Q: The target is a DUF2283 domain-containing protein from Actinomycetota, or possibly one domain of it: MAEISVKVDDSGGAYISLAAGEVRDSVQLDELEDAGRIAALESLVLHFDFYGRLIAVEVTSSASSALPPGLLDQAE

The starting binder is a nanobody: QVQLQESGGGLVQPGGSLRLSCAASGSPISDYVVGWYRQDPGKGRELVALISVGGGTNYAGSVKGRFTISRDNAKNTVYLEMSSLKPEDTAVYYCNALRQSYSYDPERFWGQGTQVTVSS

Backbone model:
């Protein structure tokens, strides 16, 4: 069964693992034009496996502003 | 088990250029997503550039067009070439290596940082 986990770090970031697997490609969303309109995009990184499937969502800073509160309450 | 050592920081005037190096040992740097982060005192770290395992690069909007991340696997080193530097680029710059494979827990390693100061 797939196991979803949320980990927070000391710097206010979070790593949301959606599935076990090897990270192959990563995309920093602050590169998008919409990052000027949608503040959470400034700190989001998406991680993909070899098949292009999303396996992790990372928030590099300010996770409490970028993510819903219920999600962070599940963090270890 | 990767160890990271940054170098190449220093004092530079506005409009100047620097190249930062992140030399890796203990593991091939090509197995990791590598990012350059920067931090002013009292603030959180900001991801300014990354290079994926597959070689794709991405940049923060604030540095796009001015900074270039690259990787040299033979030297086991990742670089950040910074041009058109501005006072707001002043920070300690850290390289970071991230890997997730058959575990949902990521492995993450940081260097000690190198200071970049842009001032007239």
């Amino acid at each position: 069964m797939a196991e979803i986990s949320v980990k927070v770090d000391d710097s206010g970031g979070a790593y949301i693992s959606l599935a076990a697997g090897e990270v192959r490609d990563s995309v920093q969303l602050d590169e998008l034009e919409d990052a000027g309109r949608i503040a959470a995009l400034e700190s989001l990184v998406l991680h993909f496996d070899f098949y292009g499937r999303l396996i992790a969502v990372e928030v590099t800073s300010s996770a409490s502003s970028a993510l819903p509160p219920g999600l962070l309450d599940q963090a270890e | 088990q990767v160890q990271l050592q940054e170098s190449g920081g220093g004092l530079v005037q506005p409009g100047g250029s620097l190249r930062l190096s992140c030399a890796a040992s203990g593991s091939p740097i090509s197995d990791y997503v590598v990012g350059w982060y920067r931090q002013d005192p009292g603030k959180g770290r900001e991801l300014v550039a990354l290079i994926s395992v597959g070689g794709g690069t991405n940049y923060a909007g604030s540095v796009k067009g001015r900074f270039t991340i690259s990787r040299d696997n033979a030297k086991n080193t990742v670089y950040l070439e910074m041009s058109s530097l501005k006072p707001e680029d002043t920070a300690v710059y850290y390289c970071n290596a991230l890997r997730q494979s058959y575990s949902y827990d990521p492995e993450r390693f940081w260097g000690q940082g190198t200071q970049v100061t842009v001032s007239s």

Where do they meet?

A: Mostly on the target's strands, including Lys7, Tyr15, Ser17, Val23 to Gln28, Val45, His47 and Glu58, with nearby loops and a helix bearing Asp30 and Glu31. Numbering runs sequentially along each chain, without an antibody scheme. Every structure and binding outcome here is computed, and none is measured. Each mutant is compared with the baseline, the best design so far. Mutated residues are the binder's, and the partners they contact are the target's.

Q: In CDR2, Tyr59 hydrogen-bonds to the target's Glu31 through its backbone. What does tyrosine 59 to glutamine do?

A: The mutant scores level with the baseline and is set aside. Glutamine keeps that bond, which plausibly needs no aromatic ring. The binder's Lys64 loses its salt bridge to Glu31, while its Asn58 gains a hydrogen bond to Gln28.

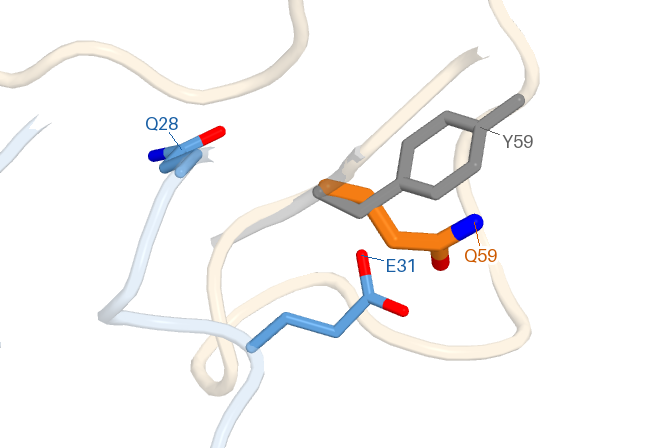
Tyrosine 59 to glutamine near Gln28 and Glu31, with the old side chain gray, the new one orange and target residues blue. In every panel, a dashed line is a polar contact in that particular model; the text goes by what most predictions agree on, which may be fewer bonds.

Q: Leu50, also in CDR2, packs against the target's Ser26 and Val45. What about leucine 50 to tyrosine?

A: It scores far below the baseline. No reliable bound arrangement emerges, so there are no contacts to read, but the ring may be too large for this spot.

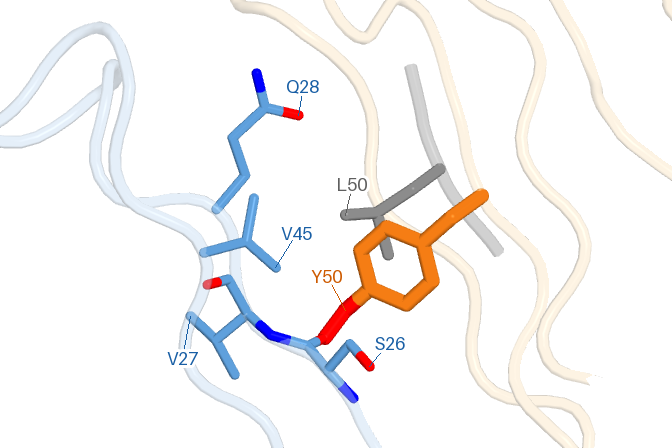
Leucine 50 to tyrosine, with the target's Ser26, Gln28 and Val45.

Q: And leucine 50 to glutamate, against the same Ser26 and Val45?

A: This is predicted to diminish binding sharply, and again the binder's placement is uncertain. Burying a charge beside valine is probably costly. Together, the two mutants suggest a need for a nonpolar side chain of moderate size.

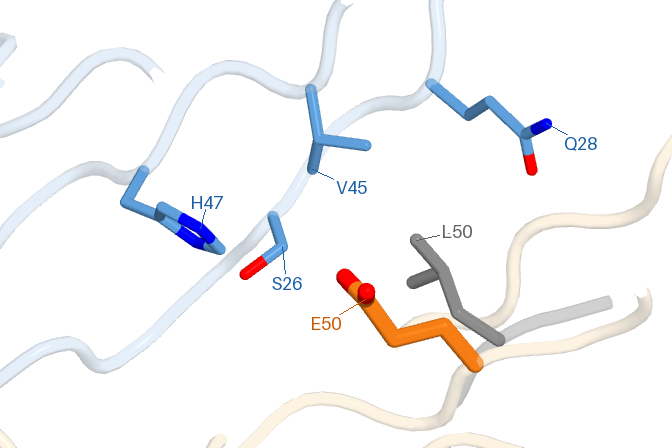
Leucine 50 to glutamate, with the target's Ser26, Val45 and His47.

Q: Val53 in CDR2 rests on the target's Arg24 and shares a backbone hydrogen bond with it. How does valine 53 to proline fare?

A: It outperforms in silico and becomes the baseline. Proline still lies against Arg24 but, having no amide hydrogen, gives up the bond. The contacts don't explain the gain, though proline may stiffen the loop in a suitable shape.

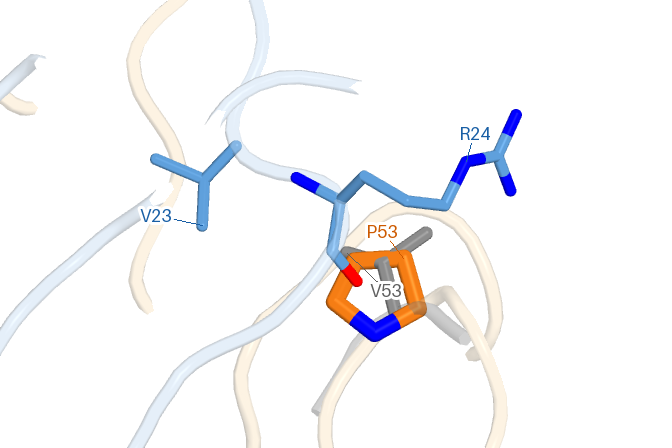
Valine 53 to proline, beside the target's Val23 and Arg24.

Q: Take tyrosine 59 to glycine with leucine 98 to alanine. Tyr59 has backbone bonds to the target's Glu31, and Leu98 in CDR3 packs on Tyr15.

A: The pair scores below the baseline. Gly59 only grazes the target, Ala98 has no lasting contact, and the binder's Gly61 and Lys64 lose interactions with Asp30 and Glu31. New hydrogen bonds elsewhere apparently don't compensate. Either a looser backbone or lost packing on Tyr15 could be responsible.

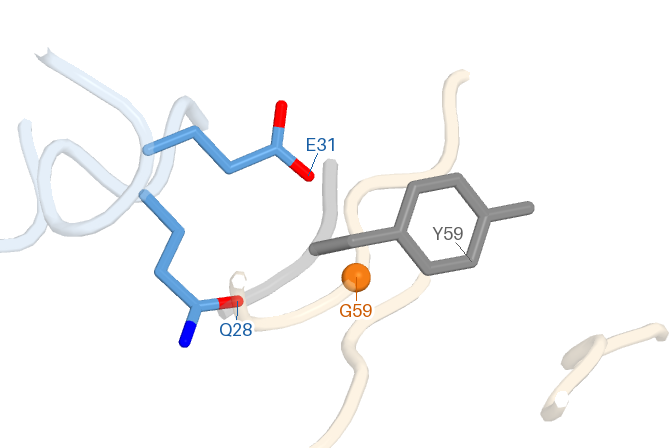
Tyrosine 59 to glycine, near the target's Gln28 and Glu31.

Q: In CDR3, Tyr102 brushes the target's Ala20 and Gly21, and Pro106 lies on Tyr15. What follows from tyrosine 102 to tryptophan plus proline 106 to serine?

A: The mutant underperforms in silico. Trp102 packs on Gly21 and Glu22 and hydrogen-bonds to the latter, while Ser106 stays on Tyr15 and adds a backbone bond to Lys7. However, contacts with the target's Asp30 and Glu31 fade. Losing proline's rigidity may matter, though neither mutation is isolated.

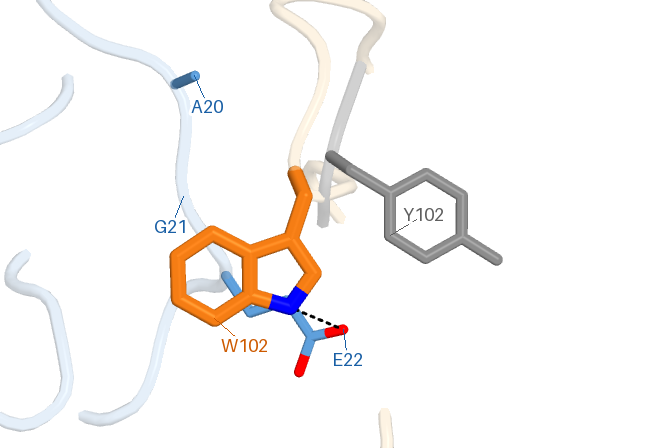
Tyrosine 102 to tryptophan, with the target's Ala20, Gly21 and Glu22.

Q: How about glycine 54 to serine with serine 101 to tryptophan? Gly54 has a backbone bond to the target's Arg24, and Ser101 skims Ala20 and Gly21.

A: Predicted binding is essentially unchanged, so the baseline stays. Ser54 adds hydrogen bonds to Arg24 and Asp25, and Trp101 packs and bonds with Glu22. Meanwhile the binder's Leu50 and Ser52 lose packing on Val45 and Ser26, so gains and losses may cancel.

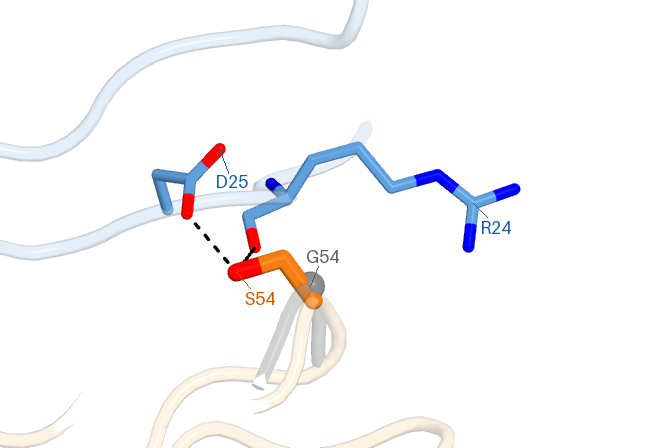
Glycine 54 to serine, beside the target's Arg24 and Asp25.

Q: In CDR2, Ser52 sits against the target's Asp25 and Ser26, while Asn58 packs on Val27 and Gln28 and hydrogen-bonds to Glu31. What of serine 52 to alanine with asparagine 58 to glycine?

A: Together they are predicted to boost binding, and both carry forward. Ala52 rests on Asp25, Gly58 makes little contact, and the binder's Tyr59 gains a backbone bond to Gln28. Smaller side chains may let CDR2 settle against the target's strand, but the credit can't be divided.

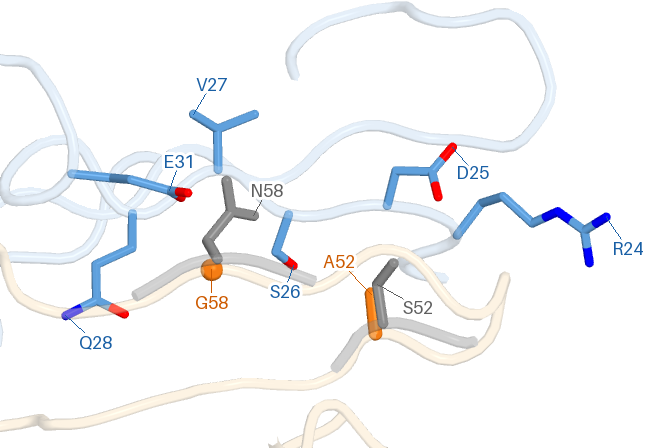
Serine 52 to alanine and asparagine 58 to glycine, along the target's Arg24 to Gln28 and Glu31.

Q: Tyr59 now bonds to the target's Gln28 and Glu31, and Tyr104 in CDR3 covers Glu3, Ser17, Ala19 and Ala20. What happens with tyrosine 59 to histidine and tyrosine 104 to arginine?

A: The mutant roughly ties with the baseline, and neither mutation is kept. Arg104 forms a salt bridge with Glu3, but His59 loses the backbone bonds, and the binder's Lys64 trades its salt bridge to Glu31 for a hydrogen bond. These effects may offset each other.

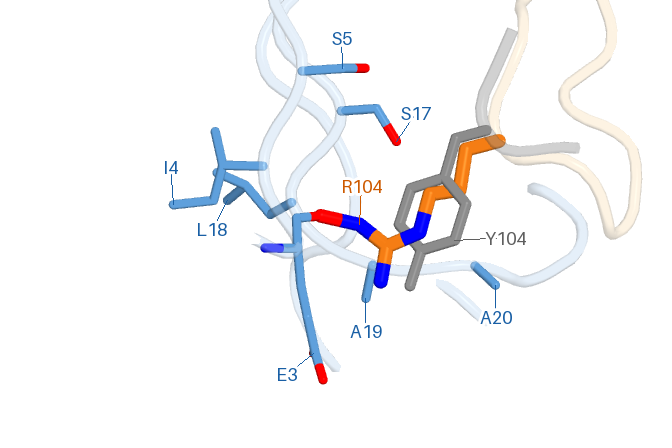
Tyrosine 104 to arginine, with the target's Glu3, Ser17, Ala19 and Ala20.

Q: And serine 101 to isoleucine, where the serine only just reaches the target's Ala20 and Gly21?

A: It makes no appreciable difference in silico and is dropped. Ile101 forms a backbone bond with Gly21, but its side chain gains no packing, which suggests a tolerant position at the rim.

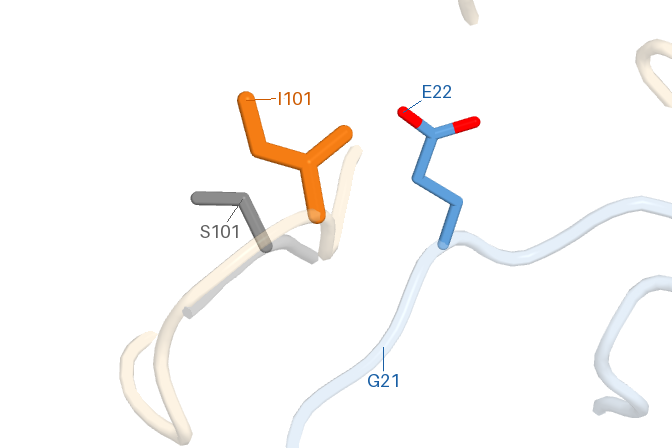
Serine 101 to isoleucine, near the target's Gly21 and Glu22.

Q: Val33 in CDR1 nestles against the target's Val23 and His47. What does valine 33 to lysine bring?

A: It is predicted to diminish binding. Lysine keeps the His47 contact and forms a salt bridge with Glu58, but leaves Val23. The ion pair probably doesn't repay the loss of compact nonpolar packing.

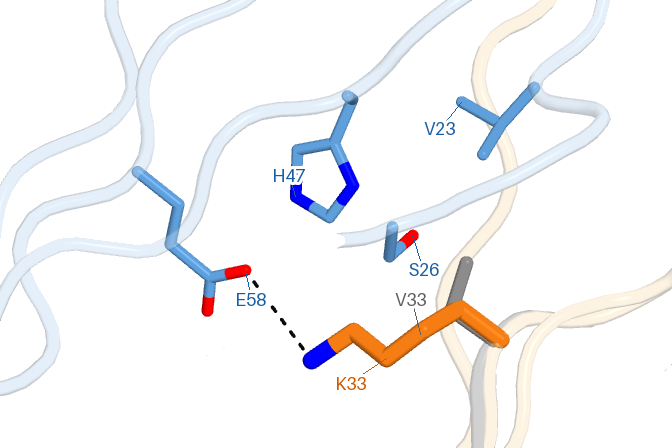
Valine 33 to lysine, with the target's Val23, His47 and Glu58.

Q: What about valine 33 to tyrosine with tyrosine 59 to asparagine? The old residues meet the target's Val23 and His47, and Gln28 and Glu31, respectively.

A: This mutant falls far below the baseline, with no trustworthy model of the complex. Crowding at 33 is a plausible cause, since position 59 tolerates glutamine, but asparagine's share is unknown.

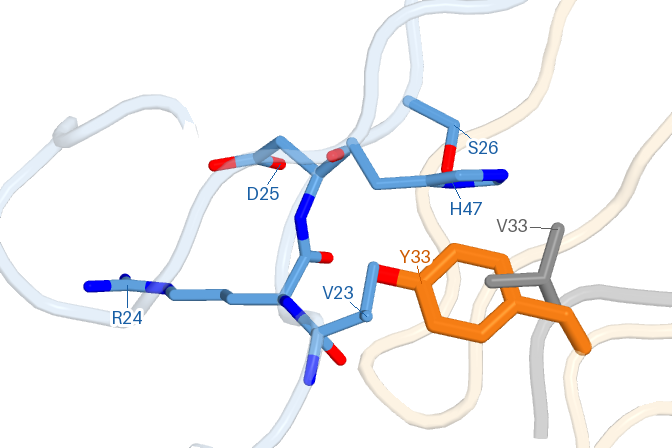
Valine 33 to tyrosine, among the target's Val23, Ser26 and His47.

Q: Tyr104 spreads over the target's Glu3, Ser17, Ala19 and Ala20, and Asp105 forms a salt bridge with Lys7. How does tyrosine 104 to glycine with aspartate 105 to histidine do?

A: It scores above the baseline and replaces it. Gly104 makes a backbone bond to Ser17, His105 hydrogen-bonds to Glu76, and the binder's Pro106 now packs on Lys7. Glycine may let the loop fit more closely, and removing a negative charge may suit this acidic target. Neither is tested alone.

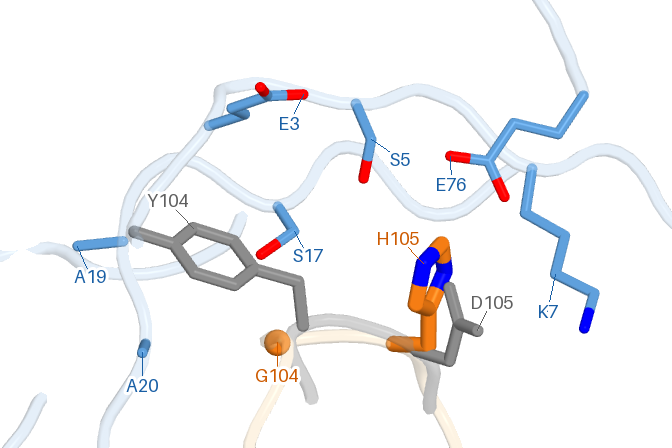
Tyrosine 104 to glycine and aspartate 105 to histidine, with the target's Glu3, Lys7, Ser17 and Glu76.

Q: From there, consider glycine 104 to tyrosine with proline 106 to phenylalanine. Gly104 bonds to the target's Ser17, and Pro106 lies against Lys7 and Tyr15.

A: The combination underperforms in silico. Tyr104 packs on Glu3, Ala19 and Ala20 but loses the Ser17 bond, while Phe106 keeps proline's partners. Either substitution could disturb the loop's shape.

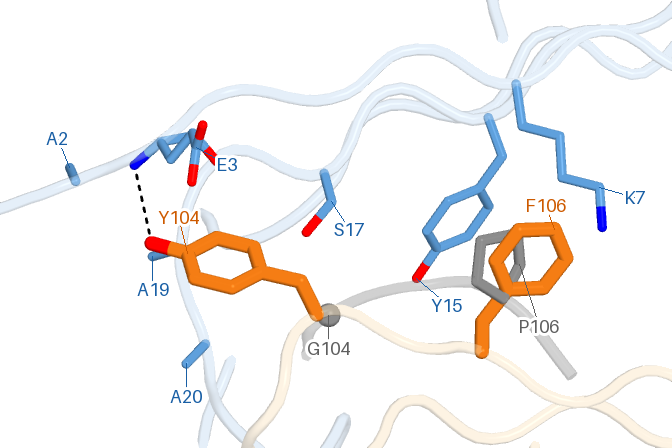
Glycine 104 to tyrosine and proline 106 to phenylalanine, with the target's Glu3, Lys7, Tyr15 and Ser17.

Q: What about glycine 54 to histidine with glycine 104 to phenylalanine? These glycines make backbone bonds to the target's Arg24 and Ser17, respectively.

A: The mutant scores below the baseline. Both bonds survive, His54 adds contacts with Arg24, and Phe104 packs on Glu3 and Ser17 to Ala20, although the binder's Pro53 slips off Val23. The largely richer contacts don't account for the drop, but bulk may strain one of the loops.

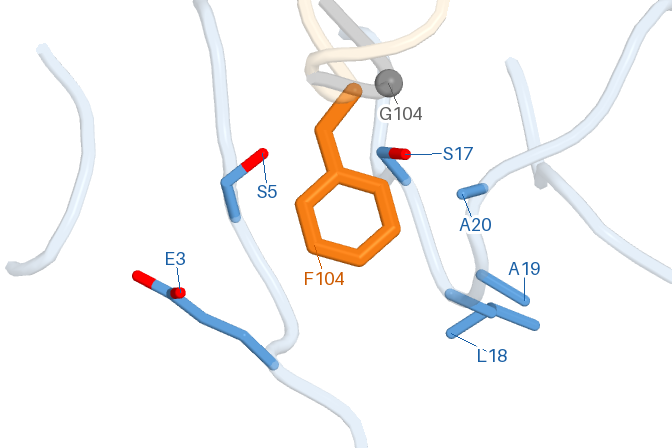
Glycine 104 to phenylalanine, against the target's Glu3 and Ser17 to Ala20.

Q: Val34 in CDR1 has no consistent contact with the target. Does valine 34 to threonine matter?

A: The prediction hardly moves, and valine stays. Threonine is similar in shape and doesn't engage the target either, which likely explains the indifference.

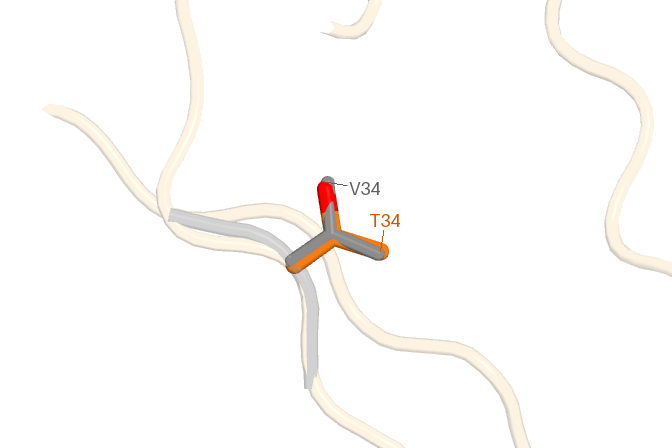
Valine 34 to threonine, with no target residue near enough to draw.

Q: Pro106 packs on the target's Lys7 and Tyr15. What does proline 106 to tryptophan do by itself?

A: It underperforms by a wide margin in silico. Tryptophan touches the same partners, but the binder's Gly104 loses its Ser17 bond and its Pro53 leaves Val23, while its framework gains contacts with Asp9 and Thr60. The large ring may shift the whole binder.

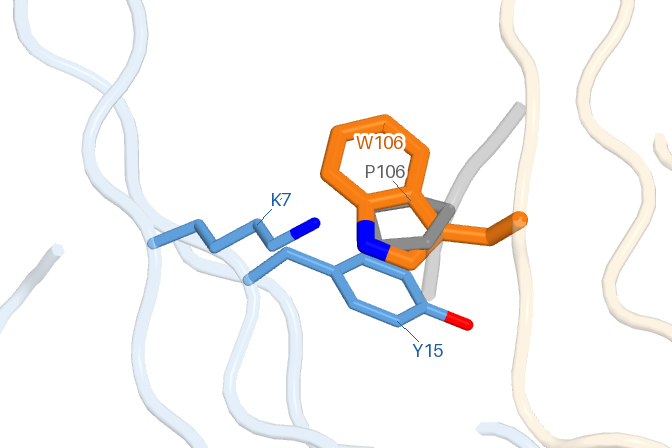
Proline 106 to tryptophan, with the target's Lys7 and Tyr15.

Q: And proline 106 to aspartate, beside the same Lys7 and Tyr15?

A: Predicted binding declines. Aspartate forms a salt bridge with Lys7 and stays on Tyr15, while the binder's Pro53 again loses Val23. Every mutant replacing Pro106, alone or paired, scores lower, suggesting that its compact ring helps shape CDR3.

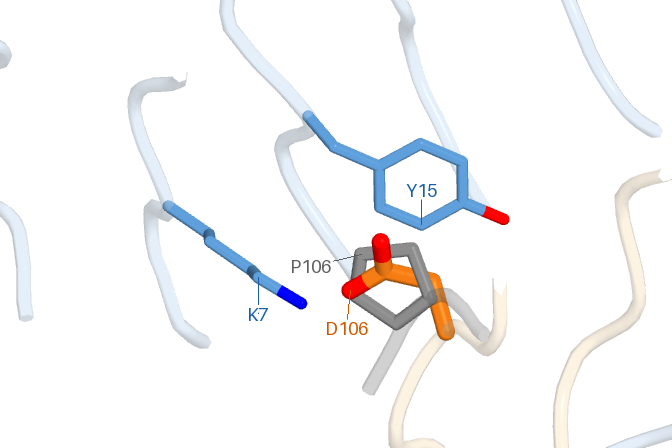
Proline 106 to aspartate, with the target's Lys7 and Tyr15.

Q: Which design is best overall?

A: The one combining serine 52 to alanine, valine 53 to proline, asparagine 58 to glycine, tyrosine 104 to glycine and aspartate 105 to histidine. It scores far above the start, with a confidently predicted interface.

Its sequence is: QVQLQESGGGLVQPGGSLRLSCAASGSPISDYVVGWYRQDPGKGRELVALIAPGGGTGYAGSVKGRFTISRDNAKNTVYLEMSSLKPEDTAVYYCNALRQSYSGHPERFWGQGTQVTVSS

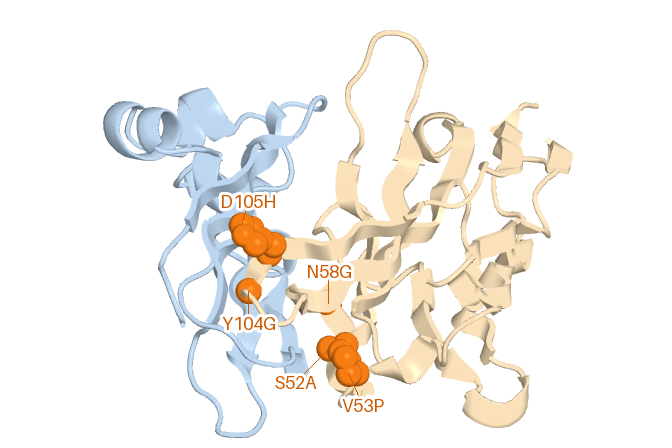
The final complex, with the target pale blue, the binder pale orange and side chains that differ from the start as orange spheres.

Q: What does this target want from a binder?

A: The predictions favor modest nonpolar side chains on its strands: the binder's Val33 against Val23 and His47, Leu50 against Ser26 and Val45, and Pro106 against Lys7 and Tyr15. They also favor proline at 53, and the pairs Ala52 with Gly58 and Gly104 with His105.

In the final model, the binder's Leu47, Gly54, Tyr59, Gly61 and Gly104 supply backbone hydrogen bonds, and its Leu98 and Gln100 cover the target's Tyr15. Its Lys64 and Arg108 pair with the target's Glu31 and Glu58, though neither is tested by mutation.

Binder positions 34 and 101 look tolerant. The predictions argue against large rings or charges at 33, 50 and 106, even where a salt bridge forms. Here, fit appears to matter more than added contacts.